# Edits to a minibinder against a C-type lysozyme inhibitor domain-containing protein

Target sequence: MNRYKYAAALLGLAMLAGCAGKDYAESQQWNRWVCDSQAEVFWRYADPAHEKVDVRMGGSDVVHRLSLEPSGSGELYSDGTLSFHAKGEEGLVYRTANDDLLGRGCKAP

Starting binder sequence: DLIRRIIRRIIRIVRRRLRRRRRGRGGRRAARRRLRRRITNLLRIYLFAYDLDEELSEEEIEEIVDEIVEELQ

The predicted pose of the binder on its target:
Amino acid sequence: MNRYKYAAALLGLAMLAGCAGKDYAESQQWNRWVCDSQAEVFWRYADPAHEKVDVRMGGSDVVHRLSLEPSGSGELYSDGTLSFHAKGEEGLVYRTANDDLLGRGCKAP
Amino acid sequence: DLIRRIIRRIIRIVRRRLRRRRRGRGGRRAARRRLRRRITNLLRIYLFAYDLDEELSEEEIEEIVDEIVEELQ
């Protein structure tokens, strides 16, 4: 065990609320999904409970932090303007305000 | 019938937006194309949410969109 692991653990325990979610997401690899239109969706869980995801559309550097909302099927994540709906290994991405369907049939290649 | 409820909800949403009484850019034909696209998007979103997206063929989706567009005339 190297000394850097002890130092990181101790500093992490000394940190107050609000850092765990950022640290968790930063440790996650991006899932790359490709939609029927060939649009790319990059997403990752932002917390261990899967209550939030980071979503980024291909061609954009803007990362959206979306929160889990009630859904009858699968998981619906939204921030009120962008929605990502995942059901198993397939998903849908749309803008809520104008019903702009950014991607459907999105799944790992 | 769940599909019928979805159809009625889409009609209600779109009618509320049509009360703005705009003809839109590009005239009547362009406005109709934009309407059809919006209806198709709404339908796909709701079908996915209710696990019906794989139970309808592309032809059936188009038939439902035609029905909604006709109802809104």

The target was a C-type lysozyme inhibitor domain-containing protein, and the binder was a 73-residue helical minibinder. All structures and binding outcomes here were computed; none was measured in an assay.

The starting binder laid its second helix across target strands bearing H85, K87, L92, Y94, D99 and L101. Its first helix also reached target D99, and the loop after the second helix lay near target S73, K87 and E90. Each mutant was compared with the parent sequence, meaning the best design up to that point. Residues below belong to the binder unless assigned to the target.

## R44Q/F48D/D51E/E58W

R44 lay against target L101 and R104, while F48 nestled among target H85, K87, E90, G91 and L92. D51 bonded to target S73 and K87, and E58 grazed target R104. The mutant was predicted to impair binding severely and could not be placed reliably. Replacing a packed ring with a carboxylate may have been costly, although the edits were not separated.

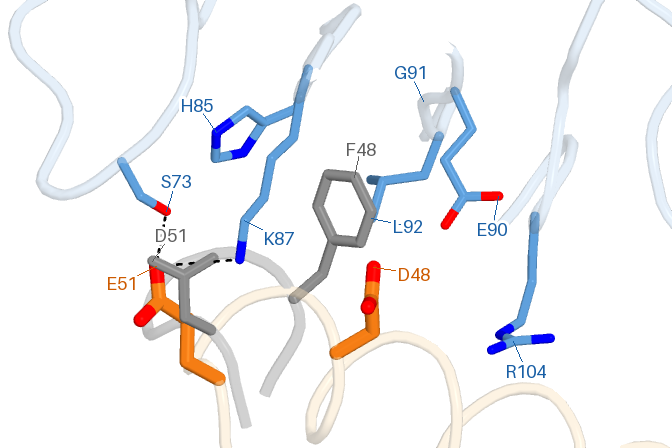
F48D/D51E near target S73, H85, K87, E90 and L92, with old side chains gray, new ones orange and target residues blue. Each close-up shows one of several predicted models, with close polar atoms joined by dashes; a bond that most other predictions lack is treated as absent in the text.

## N41D

N41, in the second helix, hydrogen-bonded to the backbone of target D99 and touched target L101. The edit was predicted to improve binding and was carried forward. D41 bonded instead to the backbone of target L101, where a carboxylate could make a good acceptor, perhaps outweighing repulsion from target D100. R17 gained contact with target N98 and I45 with target D99, while R38 lost its salt bridge to target D99.

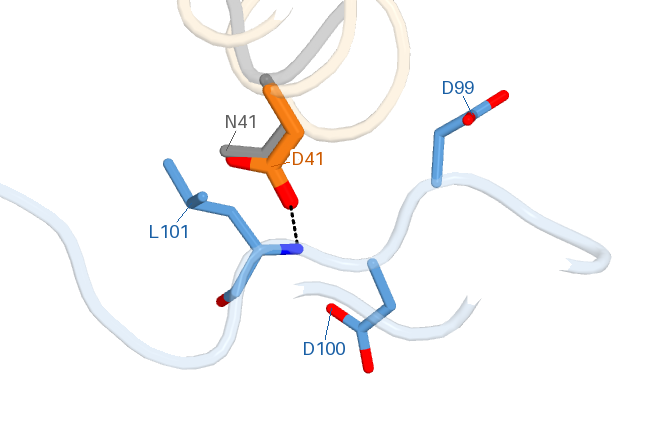
N41D beside target D99, D100 and L101.

## I45F

I45, one helical turn further along, rested on target Y94 and D99. Predicted binding was essentially unchanged, and the parent sequence was retained. The binder adopted a different pose, however, with F45 against target A39, V41, M57 and L102. The result therefore did not show that the original site could accommodate a ring.

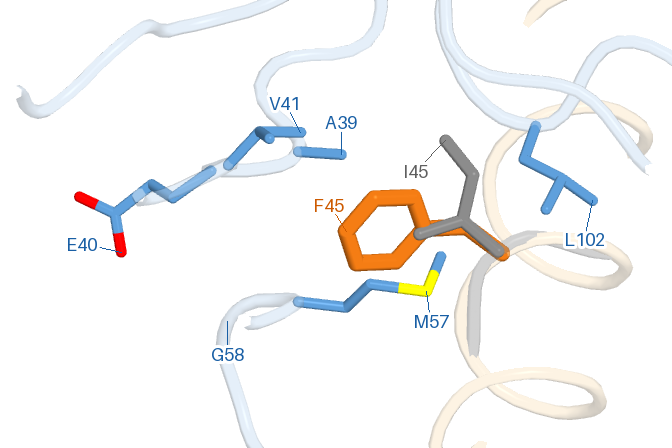
I45F near target A39, V41, M57 and L102, with the old binder laid onto the new pose.

## R37T/L42F/F48M/E54D

In the parent sequence, R37 formed a salt bridge with target D100, L42 touched target D99, F48 occupied the patch around target H85 and L92, and E54 lay near the like-charged target E90. These edits were expected to hurt binding greatly and were discarded. No dependable pose emerged; losing either the ring or the salt bridge could have contributed.

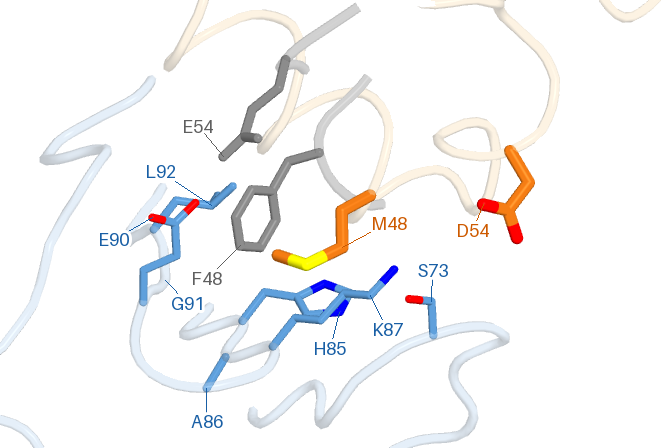
F48M/E54D near target H85, K87, E90 and L92.

## D41Y/L42F

D41 bonded to the backbone of target L101, and L42 leaned on target D99. Predicted binding was sharply reduced, so neither edit was kept. The model could not position the binder with confidence, possibly because adjacent aromatic rings crowded this stretch and the carboxylate was gone.

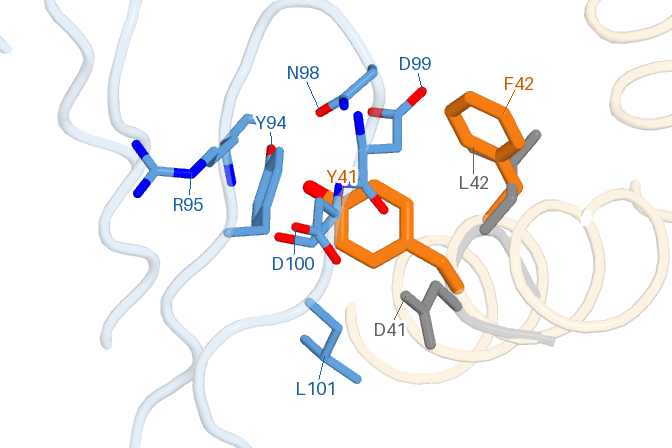
D41Y/L42F laid onto the earlier design's pose, near target Y94, D99, D100 and L101.

## R17F

R17 reached from the first helix to touch target N98 and pair with target D99. This single edit was predicted to impair binding strongly and was dropped. F17 made no persistent contact with the target, suggesting that this polar, acidic spot needed arginine's charge and reach.

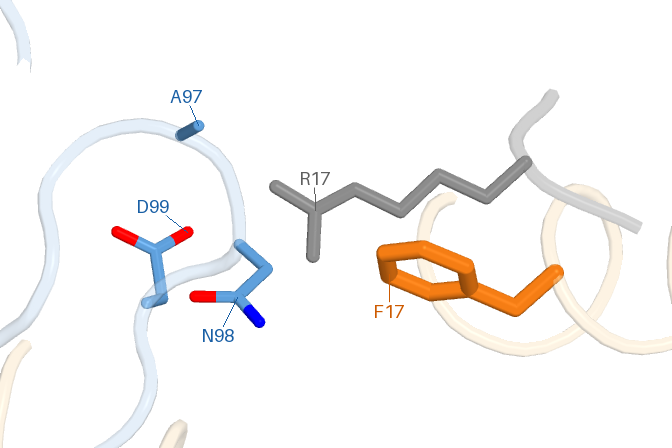
R17F beside target A97, N98 and D99.

## R44Y/E54K

R44 touched target L101 and R104, bringing two positive charges together, while E54 sat near the negative target E90. The pair was expected to help binding and entered the parent sequence. Y44 kept both packing contacts without the charge, and K54 formed a salt bridge with target E90. Relief of repulsion probably contributed, though neither edit was tested alone.

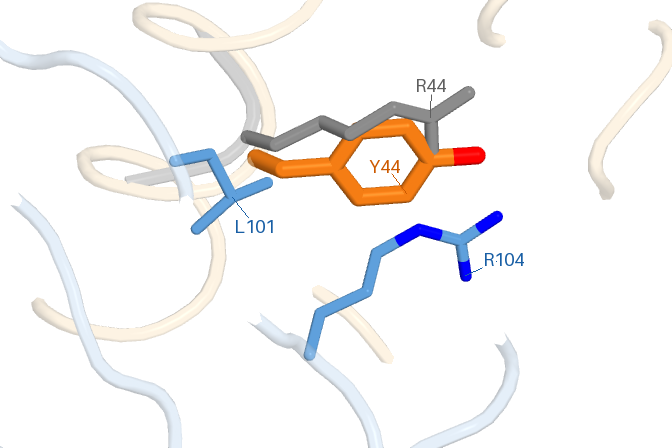
R44Y beside target L101 and R104.

## I11E

I11, in the first helix, had no lasting contact with the target. The edit left predicted binding about the same and was not adopted. E11 likewise stayed clear of the target, which probably explained the tolerance.

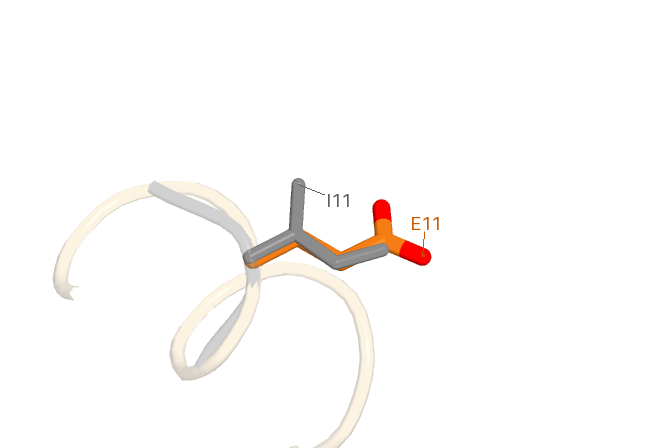
I11E, with no target residue close enough to be drawn.

## D41M

D41 lay near target D100 and bonded to the backbone of target L101. Methionine was expected to hurt binding, and aspartate was retained. M41 touched both target residues but lost the hydrogen bond, and the salt bridge from R37 to target D100 disappeared. These polar contacts apparently mattered more than removing the repulsion.

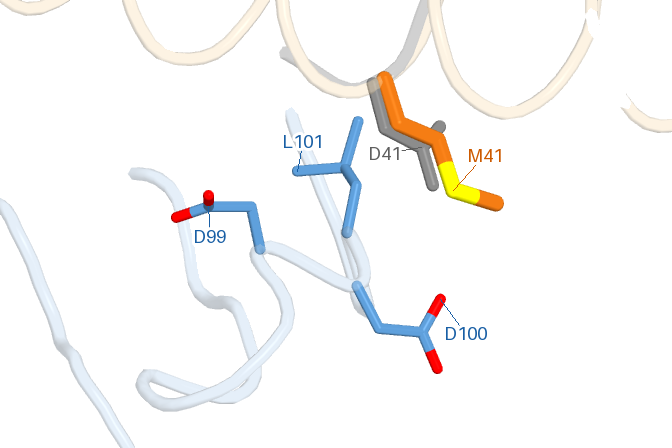
D41M beside target D99, D100 and L101.

## I45M/F48V/D51K/K54R

I45 contacted target Y94 and D99, and F48 covered the patch around target L92. D51 bonded to target S73 and K87, and K54 paired with target E90. Predicted binding was much reduced, and the mutant was set aside without a reliable pose. Plausible causes included the smaller side chain at 48 and a positive K51 facing target K87.

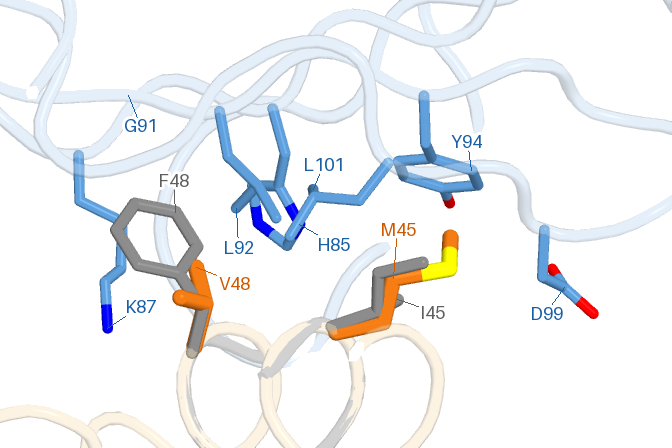
I45M/F48V laid onto the earlier design's pose, near target H85, K87, L92, Y94 and D99.

## L42A/F48V

L42 rested on target D99, and F48 spanned target H85, K87 and E90 through L92. Shrinking both was predicted to impair binding severely, so the parent sequence stood. The binder's placement became uncertain. Both replacements were nonpolar, suggesting that hydrophobic character could not make up for lost volume or shape at one or both positions.

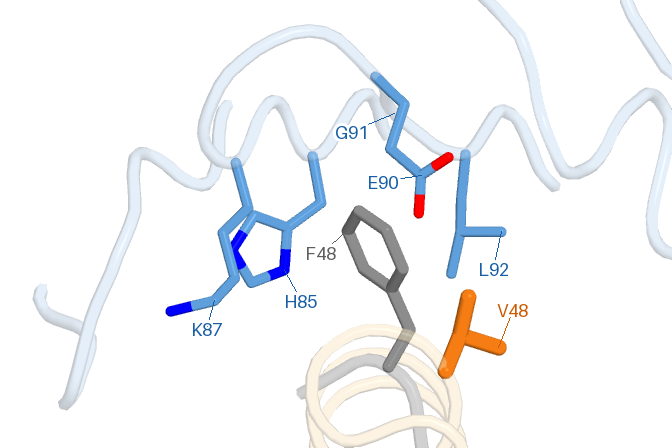
F48V near target H85, K87, E90, G91 and L92.

## I45Y

I45 sat against target Y94 and D99. Tyrosine was expected to hurt binding greatly and was not kept. No credible pose was found. Since phenylalanine had also failed to preserve the original pose, the space here was probably too tight for a ring.

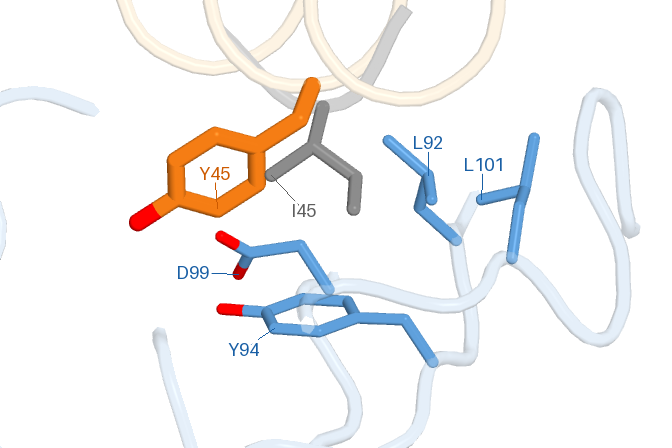
I45Y near target L92, Y94, D99 and L101.

## F48S

F48 lay among target H85, K87, E90, G91 and L92, with a backbone hydrogen bond to target K87. Predicted binding was drastically reduced, and phenylalanine stayed. The complex could no longer be modelled reliably. This edit isolated position 48 and suggested that the ring's broad packing surface anchored the interface.

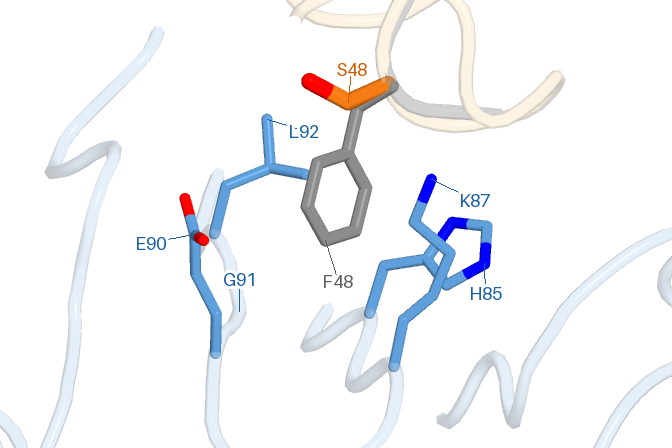
F48S laid onto the earlier design's pose, near target H85, K87, E90, G91 and L92.

## R37W/L42V/I45E/D53E

R37 paired with target D100, L42 touched target D99, and I45 touched target Y94 and D99. D53 paired with target K87, close to target E90. The combination was predicted to impair binding heavily and was discarded. With no trustworthy pose, the cause remained open, though E45 would have put a negative charge beside target D99.

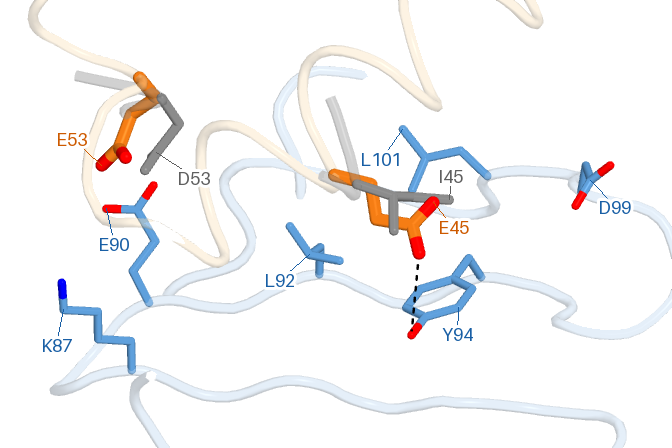
I45E/D53E near target K87, E90, Y94 and D99.

## R38Q/I39V/Y46K/Y50A

R38, I39, Y46 and Y50 all lay in the second helix, and none consistently touched the target in the parent sequence. Predicted binding was improved, and all four edits were carried forward. The new residues made no lasting target contacts either, but R17 gained a hydrogen bond to the backbone of target A97, and I45 reached target L101. A subtle shift in the helices was possible, but the contacts did not reveal which edit mattered or why.

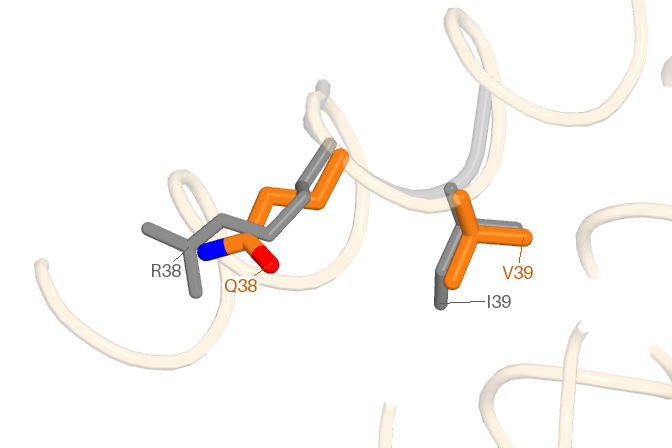
R38Q/I39V, with no target residue close enough to be drawn.

## R17A/D41E/F48L/D51N

R17 engaged target A97, N98 and D99, and D41 bonded to the backbone of target L101. F48 filled the patch around target L92, while D51 bonded to target S73 and K87. The mutant was expected to hurt binding severely and was not adopted. It yielded no dependable pose, consistent with the earlier single edits at 17 and 48, although the individual effects were unresolved.

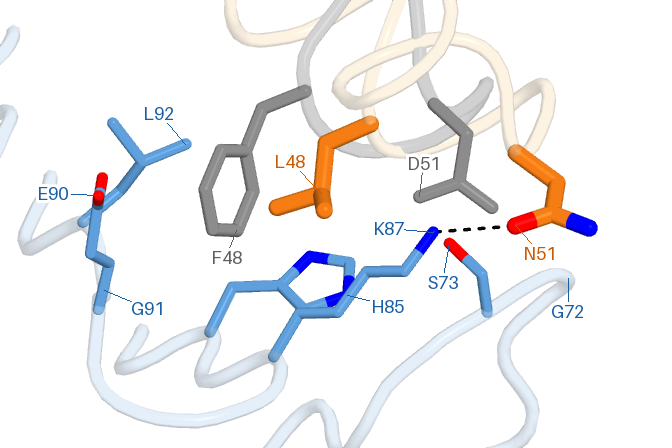
F48L/D51N near target S73, H85, K87 and L92.

## The best design

The best design combined N41D, R44Y/E54K and R38Q/I39V/Y46K/Y50A. Its predicted binding was greatly improved over the start, and its interface was modelled with confidence.

Final binder sequence: DLIRRIIRRIIRIVRRRLRRRRRGRGGRRAARRRLRRQVTDLLYIKLFAADLDKELSEEEIEEIVDEIVEELQ

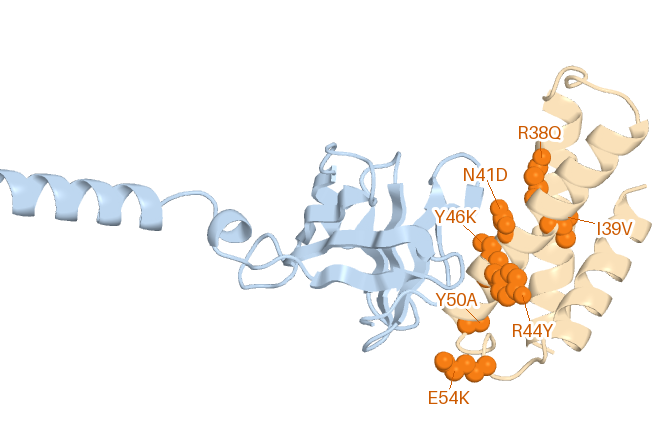
The final complex, with the target pale blue, the binder pale orange and side chains that differ from the start as orange spheres.

## What the target wants from a binder

The predictions favored phenylalanine at 48, against target H85, K87 and E90 through L92, and arginine at 17, engaging target A97 through D99. They also favored a compact, branched isoleucine at 45, against target Y94, D99 and L101, and aspartate at 41, bonding to the backbone of target L101.

Support for the surrounding positions came only from combined edits. It pointed to leucine at 42, an uncharged tyrosine at 44 beside target R104, aspartates at 51 and 53 facing target K87, and lysine at 54 facing target E90.

The predictions argued against giving up F48 or R17, placing a ring at 45, or trading the hydrogen bond at 41 for nonpolar bulk. Like charges at the interface appeared best avoided, except where a residue such as D41 or D53 also made a useful polar contact.